# Side-chain substitutions in a minibinder against a toxin

The target is a toxin, or possibly one domain of it, with this sequence: MPTYEVQVRPAAIRALRRIAHADRDRIQAAIGLLAADPRPPNSHRLAGRPAYRVRVGDYRIIYTCDDGLLVIVVVTLGHRRDVYRR

Its binding site spans strands and neighbouring loops. The binder is a helical protein of 93 residues, which starts as: MTRKELLKLLLEDFIQNGKKYGYSEQLIKVVEKFAEDFYKVLEKRIDITLEEVEEVFEDWSYELSKNLKKYGISEDDLDDFLIFMNEVLGELE

Computed backbone of the complex, before any changes:
């Protein structure tokens, strides 16, 4: 079973730093699990975009998945109310 | 083109083609109803500001977030609604 390389973009790193410690730990754990399971049961493909979301409570992790390269890119993350803002 | 005109084009494209873009039919019906009410308000306006559109979209998102069952939409539909609304705001800038 292939393991995906997980890359985290600077915007997602900055977003993590602004999140409370307990929620940050849960989000980081969820990101780590994507390496072994890039489309877990709590994931969903975004409408109109070649990206996915994974839900962690009220937070979302937005990522792309390239099955050919075995690469996941965490594009951004944040609270549901904010994460889809441009 | 005025912001009012562009907004109406973007909403109508969503209503007509949203299923092709991956949006659920129920979400599309909800947006169609909200748009109909908004068009009545817009009918008397020459144009609308980006801030006014943002306020309406925030009101819609709040209403949906509190009443998912009433509108027959899922949490995923709500997330998709937020995606669509922010795409429209980006186009209107």
């Amino acid at each position: 079973m292939p393991t995906y390389e997980v890359q985290v973009r600077p915007a997602a790193i900055r977003a993590l730093r602004r999140i409370a410690h307990a929620d940050r730990d849960r989000i980081q754990a969820a990101i780590g699990l994507l390496a072994a399971d890039p489309r877990p049961p709590n994931s969903h493909r975004l409408a109109g975009r070649p990206a996915y979301r994974v839900r962690v409570g009220d937070y979302r992790i937005i990522y792309t998945c390239d099955d050919g390269l075995l690469v996941i890119v965490v594009v951004t993350l944040g609270h549901r109310r904010d994460v889809y803002r441009r | 083109m005025t912001r009012k005109e562009l907004l109406k084009l973007l909403l109508e494209d969503f209503i007509q083609n949203g299923k092709k873009y991956g949006y659920s039919e129920q979400l599309i019906k909800v947006v169609e109803k909200f748009a109909e009410d908004f068009y009545k308000v817009l009918e008397k306006r020459i144009d609308i500001t980006l801030e006014e559109v943002e306020e309406v979209f925030e009101d819609w998102s709040y209403e949906l977030s509190k009443n998912l069952k009433k509108y027959g939409i899922s949490e995923d539909d709500l997330d998709d609604f937020l995606i669509f609304m922010n795409e429209v705001l980006g186009e209107l800038e």

On the target, the site takes in His44, Arg53, Arg55 and Arg60 from the strands, and Leu46, Ala47, Gly48, Arg49, Arg80, Arg81, Tyr84, Arg85 and Arg86 from the loops. Each trial makes its substitutions in the template, the best binder so far, and is compared with it. All structures and changes in binding are computed predictions, unconfirmed by measurement.

1. What happens on changing tyrosine 21 to arginine, in the binder's first helix? Prediction: the ranking is about the same, and the template stays. Both residues form a backbone-to-backbone hydrogen bond with target Gly48. That bond uses no side-chain atoms, which probably explains why such a different residue is tolerated.

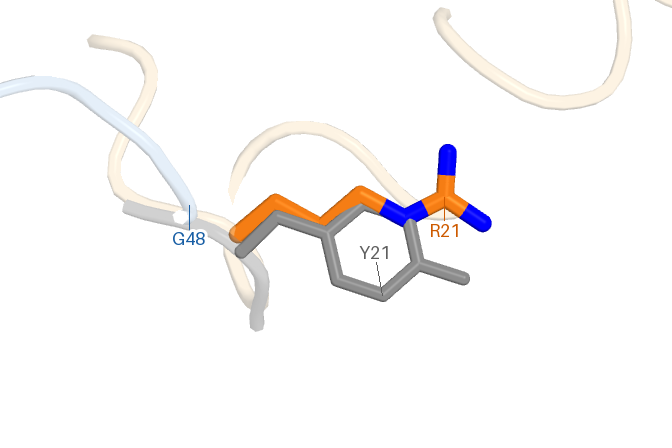
Tyrosine 21 to arginine beside target Gly48, with the old side chain in gray, the new one in orange and the target in blue. Each close-up shows one of several predicted models, with close polar atoms joined by dashes; some don't hold up in repeat predictions, and the text doesn't count them.

2. How does asparagine 86 to isoleucine, in the fourth helix, fare? Prediction: it ranks lower and is dropped. Asn86 rests against target Tyr84 and Arg85, whereas the variant cannot be placed reliably on the target. A nonpolar side chain that branches close to the backbone may fit this partly polar spot poorly.

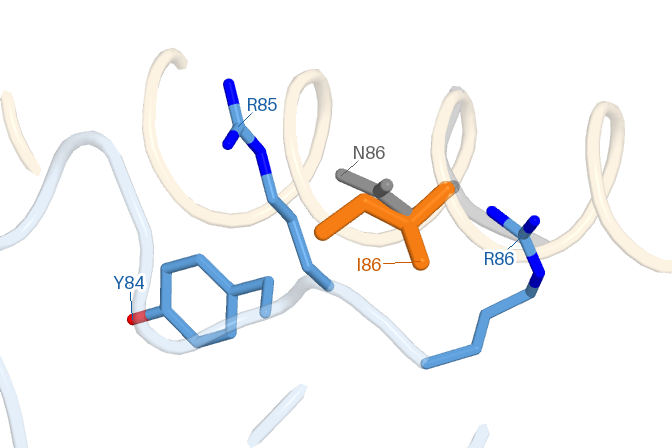
Asparagine 86 to isoleucine, overlaid on the earlier pose, with target Tyr84, Arg85 and Arg86.

3. Does isoleucine 83 to leucine, in the same helix, make a difference? Prediction: a gain, and Leu83 joins the template. Both isomers lie against target Leu46 and Tyr84, a hydrophobic patch among the arginines. Elsewhere, binder Leu78 now meets target Arg80. Moving the side chain's branch may let the helix settle differently in this template, though the unchanged partners of position 83 do not themselves explain the gain.

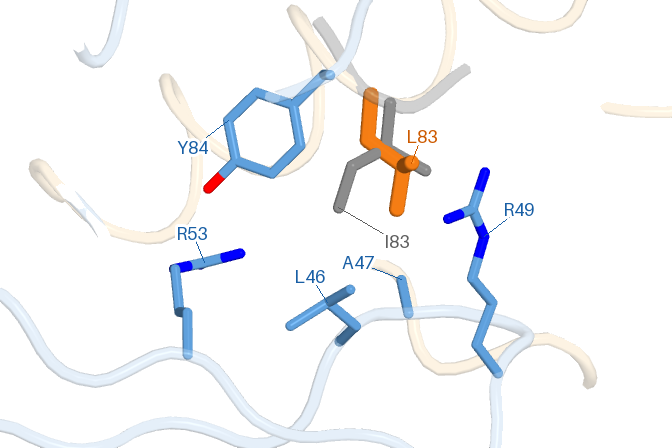
Isoleucine 83 to leucine among target Leu46, Ala47, Arg49, Arg53 and Tyr84.

4. What about glutamate 91 to glutamine, near the end of the fourth helix? Prediction: the effect is neutral, so the template keeps its glutamate. Neither residue has a lasting contact with the target, which suggests that this negative charge lies too far from the interface to matter much.

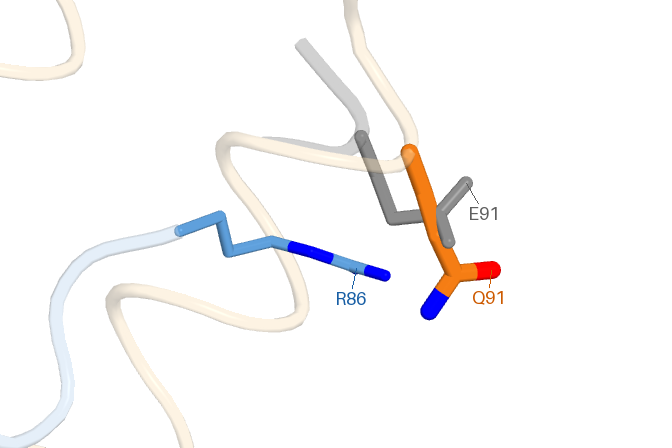
Glutamate 91 to glutamine, shown with target Arg86.

5. What follows from pairing glutamate 75 to valine with aspartate 76 to leucine, early in the fourth helix? Prediction: a large loss, and neither is kept. In the template, Glu75 forms a salt bridge and a backbone hydrogen bond with target Arg80. Binder Asp76 touches target His44, pairs with the charges of Arg53 and Arg55, and has a backbone hydrogen bond to Arg53. The variant has no dependable binding geometry. Hydrophobic side chains probably leave those arginines without partners, but this trial cannot divide the blame.

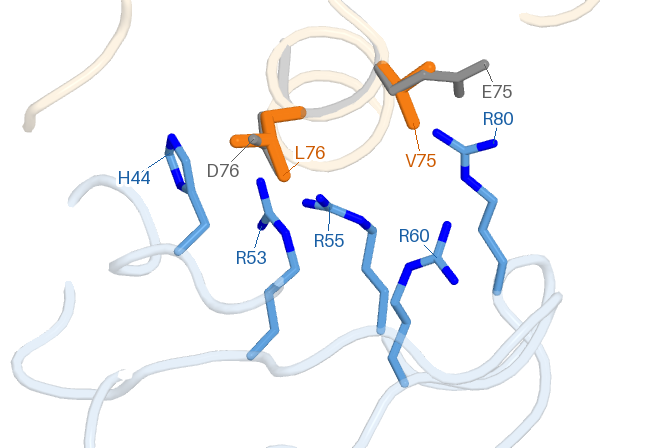
Glutamate 75 to valine and aspartate 76 to leucine, overlaid on the earlier pose, with target His44, Arg53, Arg55, Arg60 and Arg80.

6. How does the design respond to glycine 90 to leucine, late in the fourth helix? Prediction: the effect is negative, and glycine stays. Gly90 has no stable partner, while Leu90 reaches target Arg86, and binder Asn86 adds hydrogen bonds to the backbone of target Tyr84 and Arg86. These contacts do not explain the loss: a design can touch more of the target and still rank lower.

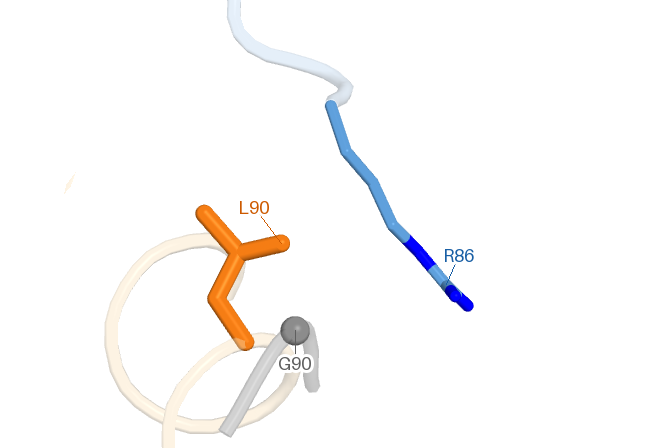
Glycine 90 to leucine next to target Arg86.

7. What does glutamate 75 to glutamine do? Prediction: the variant ranks far lower and is set aside. Glutamine has nearly the shape of glutamate and can still form hydrogen bonds, but it cannot keep the salt bridge to target Arg80, and the modelled complex becomes uncertain. So close a comparison points to negative charge as the important property here.

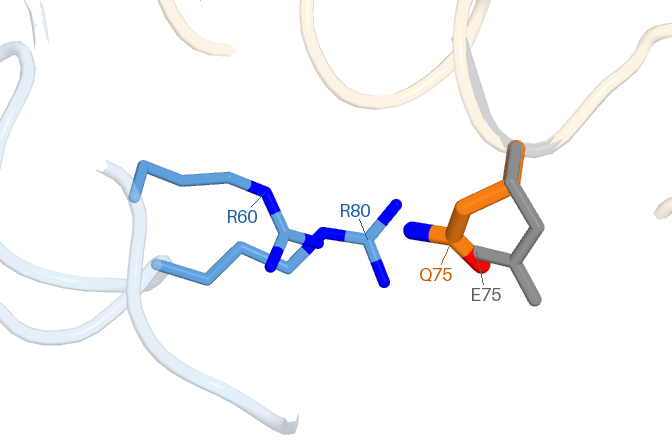
Glutamate 75 to glutamine, overlaid on the earlier pose, with target Arg60 and Arg80.

8. Where does aspartate 79 to serine with leucine 82 to phenylalanine, midway along the fourth helix, rank? Prediction: far below the template, which is unchanged. Binder Asp79 forms salt bridges with target Arg53, Arg60 and Arg80 and a hydrogen bond with Tyr84, while binder Leu82 leans on target Arg80 and Tyr84. No trustworthy arrangement emerges for the variant. Serine removes a central charge and phenylalanine may crowd its neighbours, so either or both could be responsible.

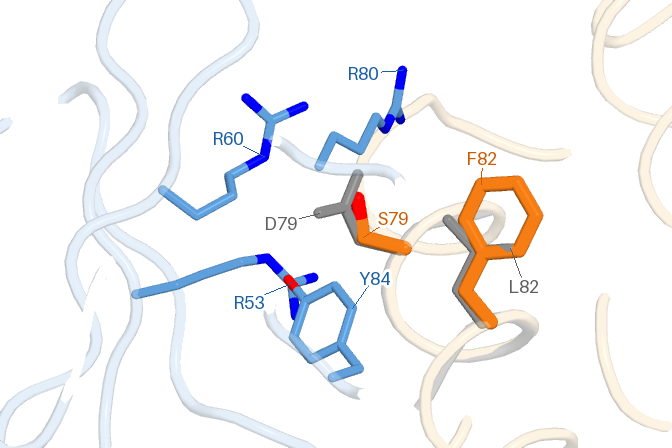
Aspartate 79 to serine and leucine 82 to phenylalanine, overlaid on the earlier pose, with target Arg53, Arg60, Arg80 and Tyr84.

9. What comes of glutamate 75 to aspartate together with asparagine 86 to tyrosine? Prediction: the effect is positive, and both enter the template. Asp75 keeps the salt bridge and backbone hydrogen bond to target Arg80 and adds salt bridges to Arg55 and Arg60. Binder Tyr86 still lies against target Tyr84 and Arg85 and gains a hydrogen bond to Arg85, while binder Asp80 loses touch with target Ala47. The shorter acid may sit better among the arginines, and the ring may offer more packing surface, but neither can be credited alone.

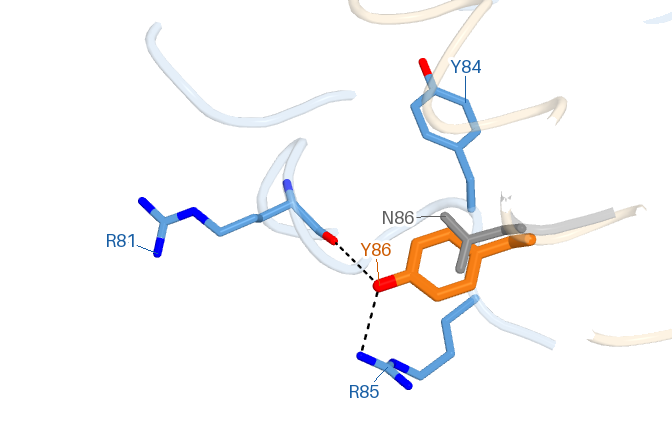
Asparagine 86 to tyrosine with target Arg81, Tyr84 and Arg85.

10. What is the effect of aspartate 75 to isoleucine? Prediction: strongly negative, so Asp75 remains. The aspartate engages target Arg55, Arg60 and Arg80 at once, and with isoleucine the binder finds no convincing placement. A hydrocarbon side chain presumably does nothing to offset these clustered positive charges.

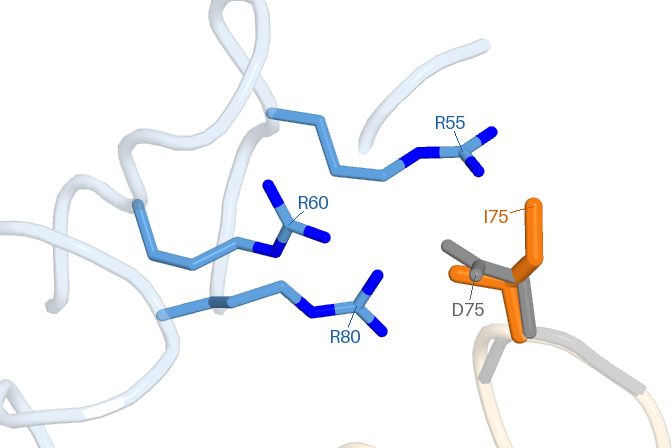
Aspartate 75 to isoleucine, overlaid on the earlier pose, with target Arg55, Arg60 and Arg80.

11. And aspartate 76 to glutamate, one position along? Prediction: a large loss, and the substitution is discarded. In this template Asp76 sits against target His44 and holds Arg53 through a salt bridge and a backbone hydrogen bond. Glutamate preserves the charge, yet the binder's position becomes unclear. Its extra methylene group may push the carboxylate beyond the spot where these interactions can form together.

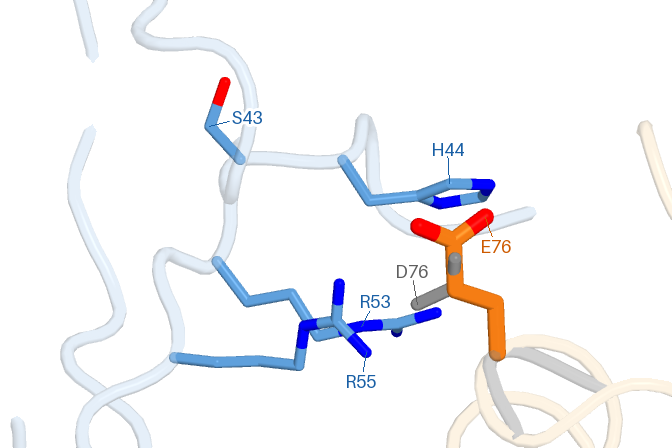
Aspartate 76 to glutamate, overlaid on the earlier pose, with target Ser43, His44, Arg53 and Arg55.

12. How does aspartate 76 to leucine do on its own? Prediction: it ranks far lower and is not carried forward. Leucine branches at the same point as aspartate but cannot form a salt bridge with target Arg53, and no reliable complex is modelled. Taken with the previous trial, this suggests that neither charge nor approximate shape is sufficient alone.

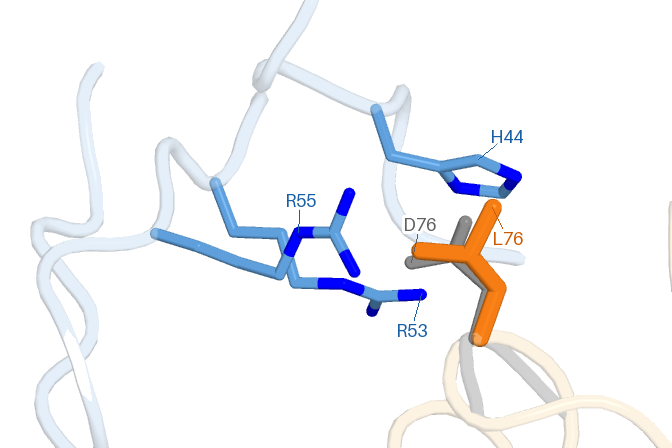
Aspartate 76 to leucine, overlaid on the earlier pose, with target His44, Arg53 and Arg55.

13. What if leucine 83 to isoleucine restores the starting residue? Prediction: essentially no change, and Leu83 stays. Leucine here touches target Leu46, Ala47, Arg49 and Tyr84, of which isoleucine keeps Leu46 and Tyr84. Meanwhile binder Asp80 regains target Ala47, and binder Glu87 gains a salt bridge to target Arg86, which may compensate. Leucine's advantage in trial 3 thus seems to depend on the surrounding sequence.

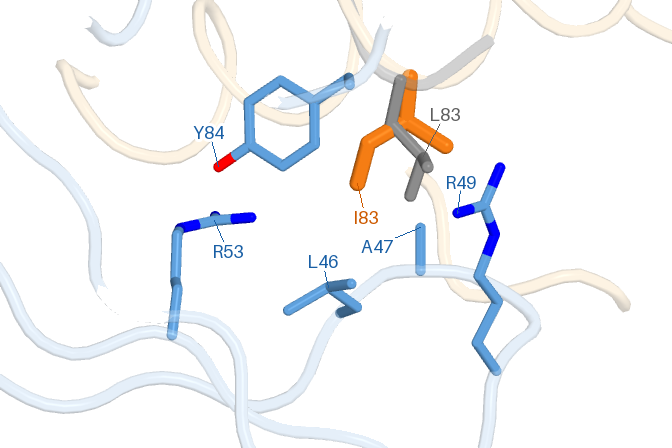
Leucine 83 to isoleucine among target Leu46, Ala47, Arg49, Arg53 and Tyr84.

14. How does aspartate 75 to lysine compare with the template? Prediction: it falls far below, and the aspartate is retained. The substitution puts a positive charge where an acid bridged target Arg55, Arg60 and Arg80, and the variant has no well-defined place on the target. Lost salt bridges are a likely cause, perhaps compounded by repulsion.

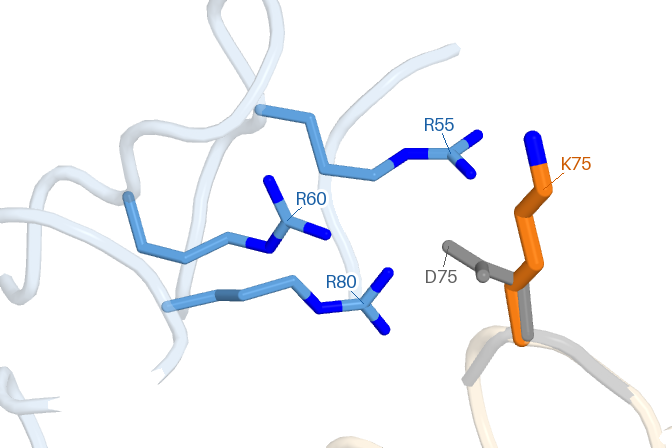
Aspartate 75 to lysine, overlaid on the earlier pose, with target Arg55, Arg60 and Arg80.

15. What results from aspartate 76 to histidine combined with tyrosine 86 to aspartate? Prediction: a strongly negative effect, leaving the template as it is. The binder gives up both an acid paired with target Arg53 and the ring lying against target Tyr84 and Arg85, and its placement is left in doubt. The earlier sensitivity of position 76 makes histidine a plausible cause, but the contribution of Asp86 cannot be separated.

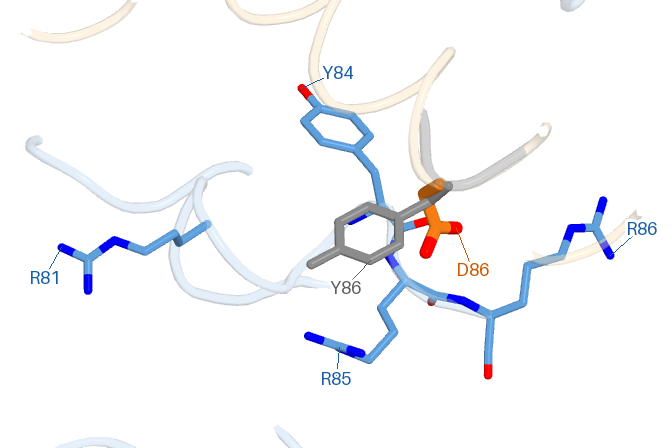
Tyrosine 86 to aspartate, overlaid on the earlier pose, with target Arg81, Tyr84, Arg85 and Arg86.

16. What does serine 65 to glutamate, in the third helix, do? Prediction: the variant ranks higher and becomes the template. Ser65 makes no persistent contact, whereas Glu65 forms a salt bridge with target Arg81. That arginine also gains a hydrogen bond with binder Ser61 and packing from binder Tyr62. The longer, charged side chain may hold it against the third helix, widening the interface.

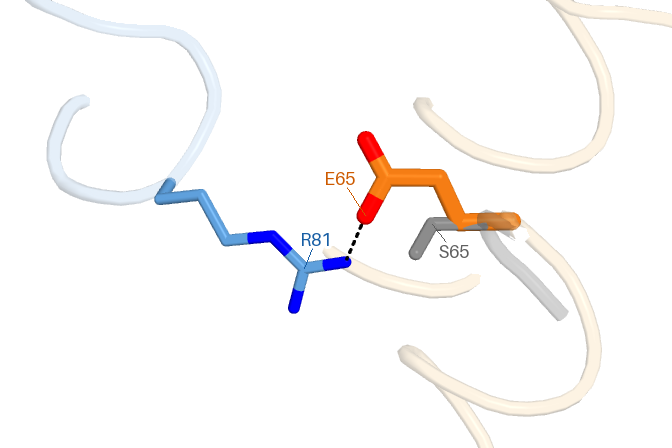
Serine 65 to glutamate beside target Arg81.

17. How does aspartate 76 to glutamine fare? Prediction: a large loss, so Asp76 is kept. The aspartate's contacts with target His44 and Arg53 give way to an uncertain complex. Glutamine is polar, but it is both longer and uncharged, so the result fits the idea that this position needs a short acid.

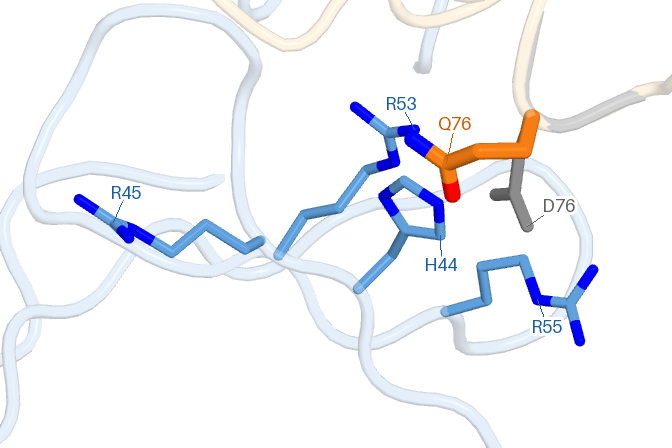
Aspartate 76 to glutamine, overlaid on the earlier pose, with target His44, Arg45, Arg53 and Arg55.

18. What happens with leucine 78 to isoleucine and leucine 82 to lysine, both in the fourth helix? Prediction: the pair ranks far lower and is not adopted. In the template, Leu78 rests on target Arg80 and Leu82 on target Tyr84, while the variant cannot be positioned with confidence. Lysine brings positive charge toward an already positive surface, and isoleucine may disturb the helix or its packing. The trial does not distinguish these explanations.

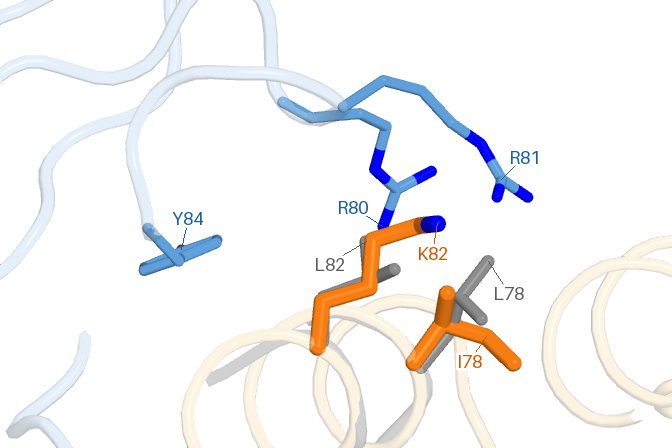
Leucine 78 to isoleucine and leucine 82 to lysine, overlaid on the earlier pose, with target Arg80, Arg81 and Tyr84.

The best design overall is the template from trial 16: MTRKELLKLLLEDFIQNGKKYGYSEQLIKVVEKFAEDFYKVLEKRIDITLEEVEEVFEDWSYELEKNLKKYGISDDDLDDFLLFMYEVLGELE

It carries serine 65 to glutamate, glutamate 75 to aspartate, isoleucine 83 to leucine and asparagine 86 to tyrosine. It ranks far higher than the starting design in predicted binding, and its interface is modelled with confidence.

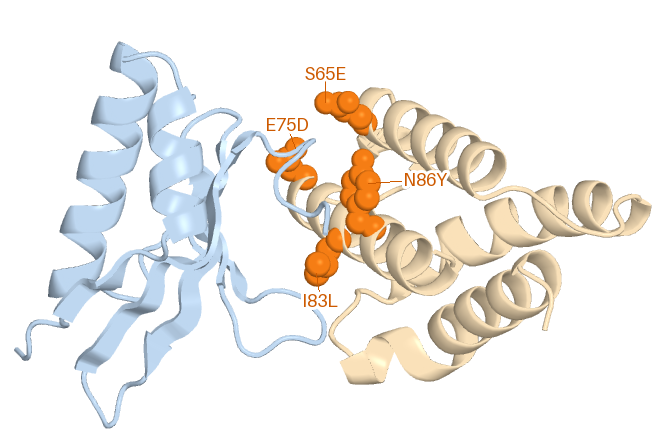
The whole final complex, with the target in pale blue, the binder in pale orange and the side chains that differ from the start as orange spheres.

Against this arginine-rich site, the predictions favor a cluster of acids on the binder's fourth helix. Position 75 needs a negative charge facing target Arg80, with aspartate in the best design. Position 76, against target His44 and Arg53, appears stricter, since even glutamate in place of aspartate brings a large predicted loss. Binder Asp79 links target Arg60, Arg80 and Tyr84, although it is varied only as part of a pair. Binder Glu54, Asp80 and Glu87 form modelled salt bridges with target Arg85, Arg53 and Arg49 respectively, but their importance is untested.

Beside the acids, the favored design has leucines at 78 and 82, an aliphatic residue at 83 over target Leu46 and Tyr84, and tyrosine at 86 against target Tyr84 and Arg85. Glutamate at binder position 65 extends the interface to target Arg81, while positions 21 and 91 tolerate the substitutions tried. The predictions argue against neutral or positive residues at 75, replacing Asp76, isoleucine at 86 and leucine at 90, and, on the evidence of paired substitutions only, against disturbing Leu78, Asp79 and Leu82.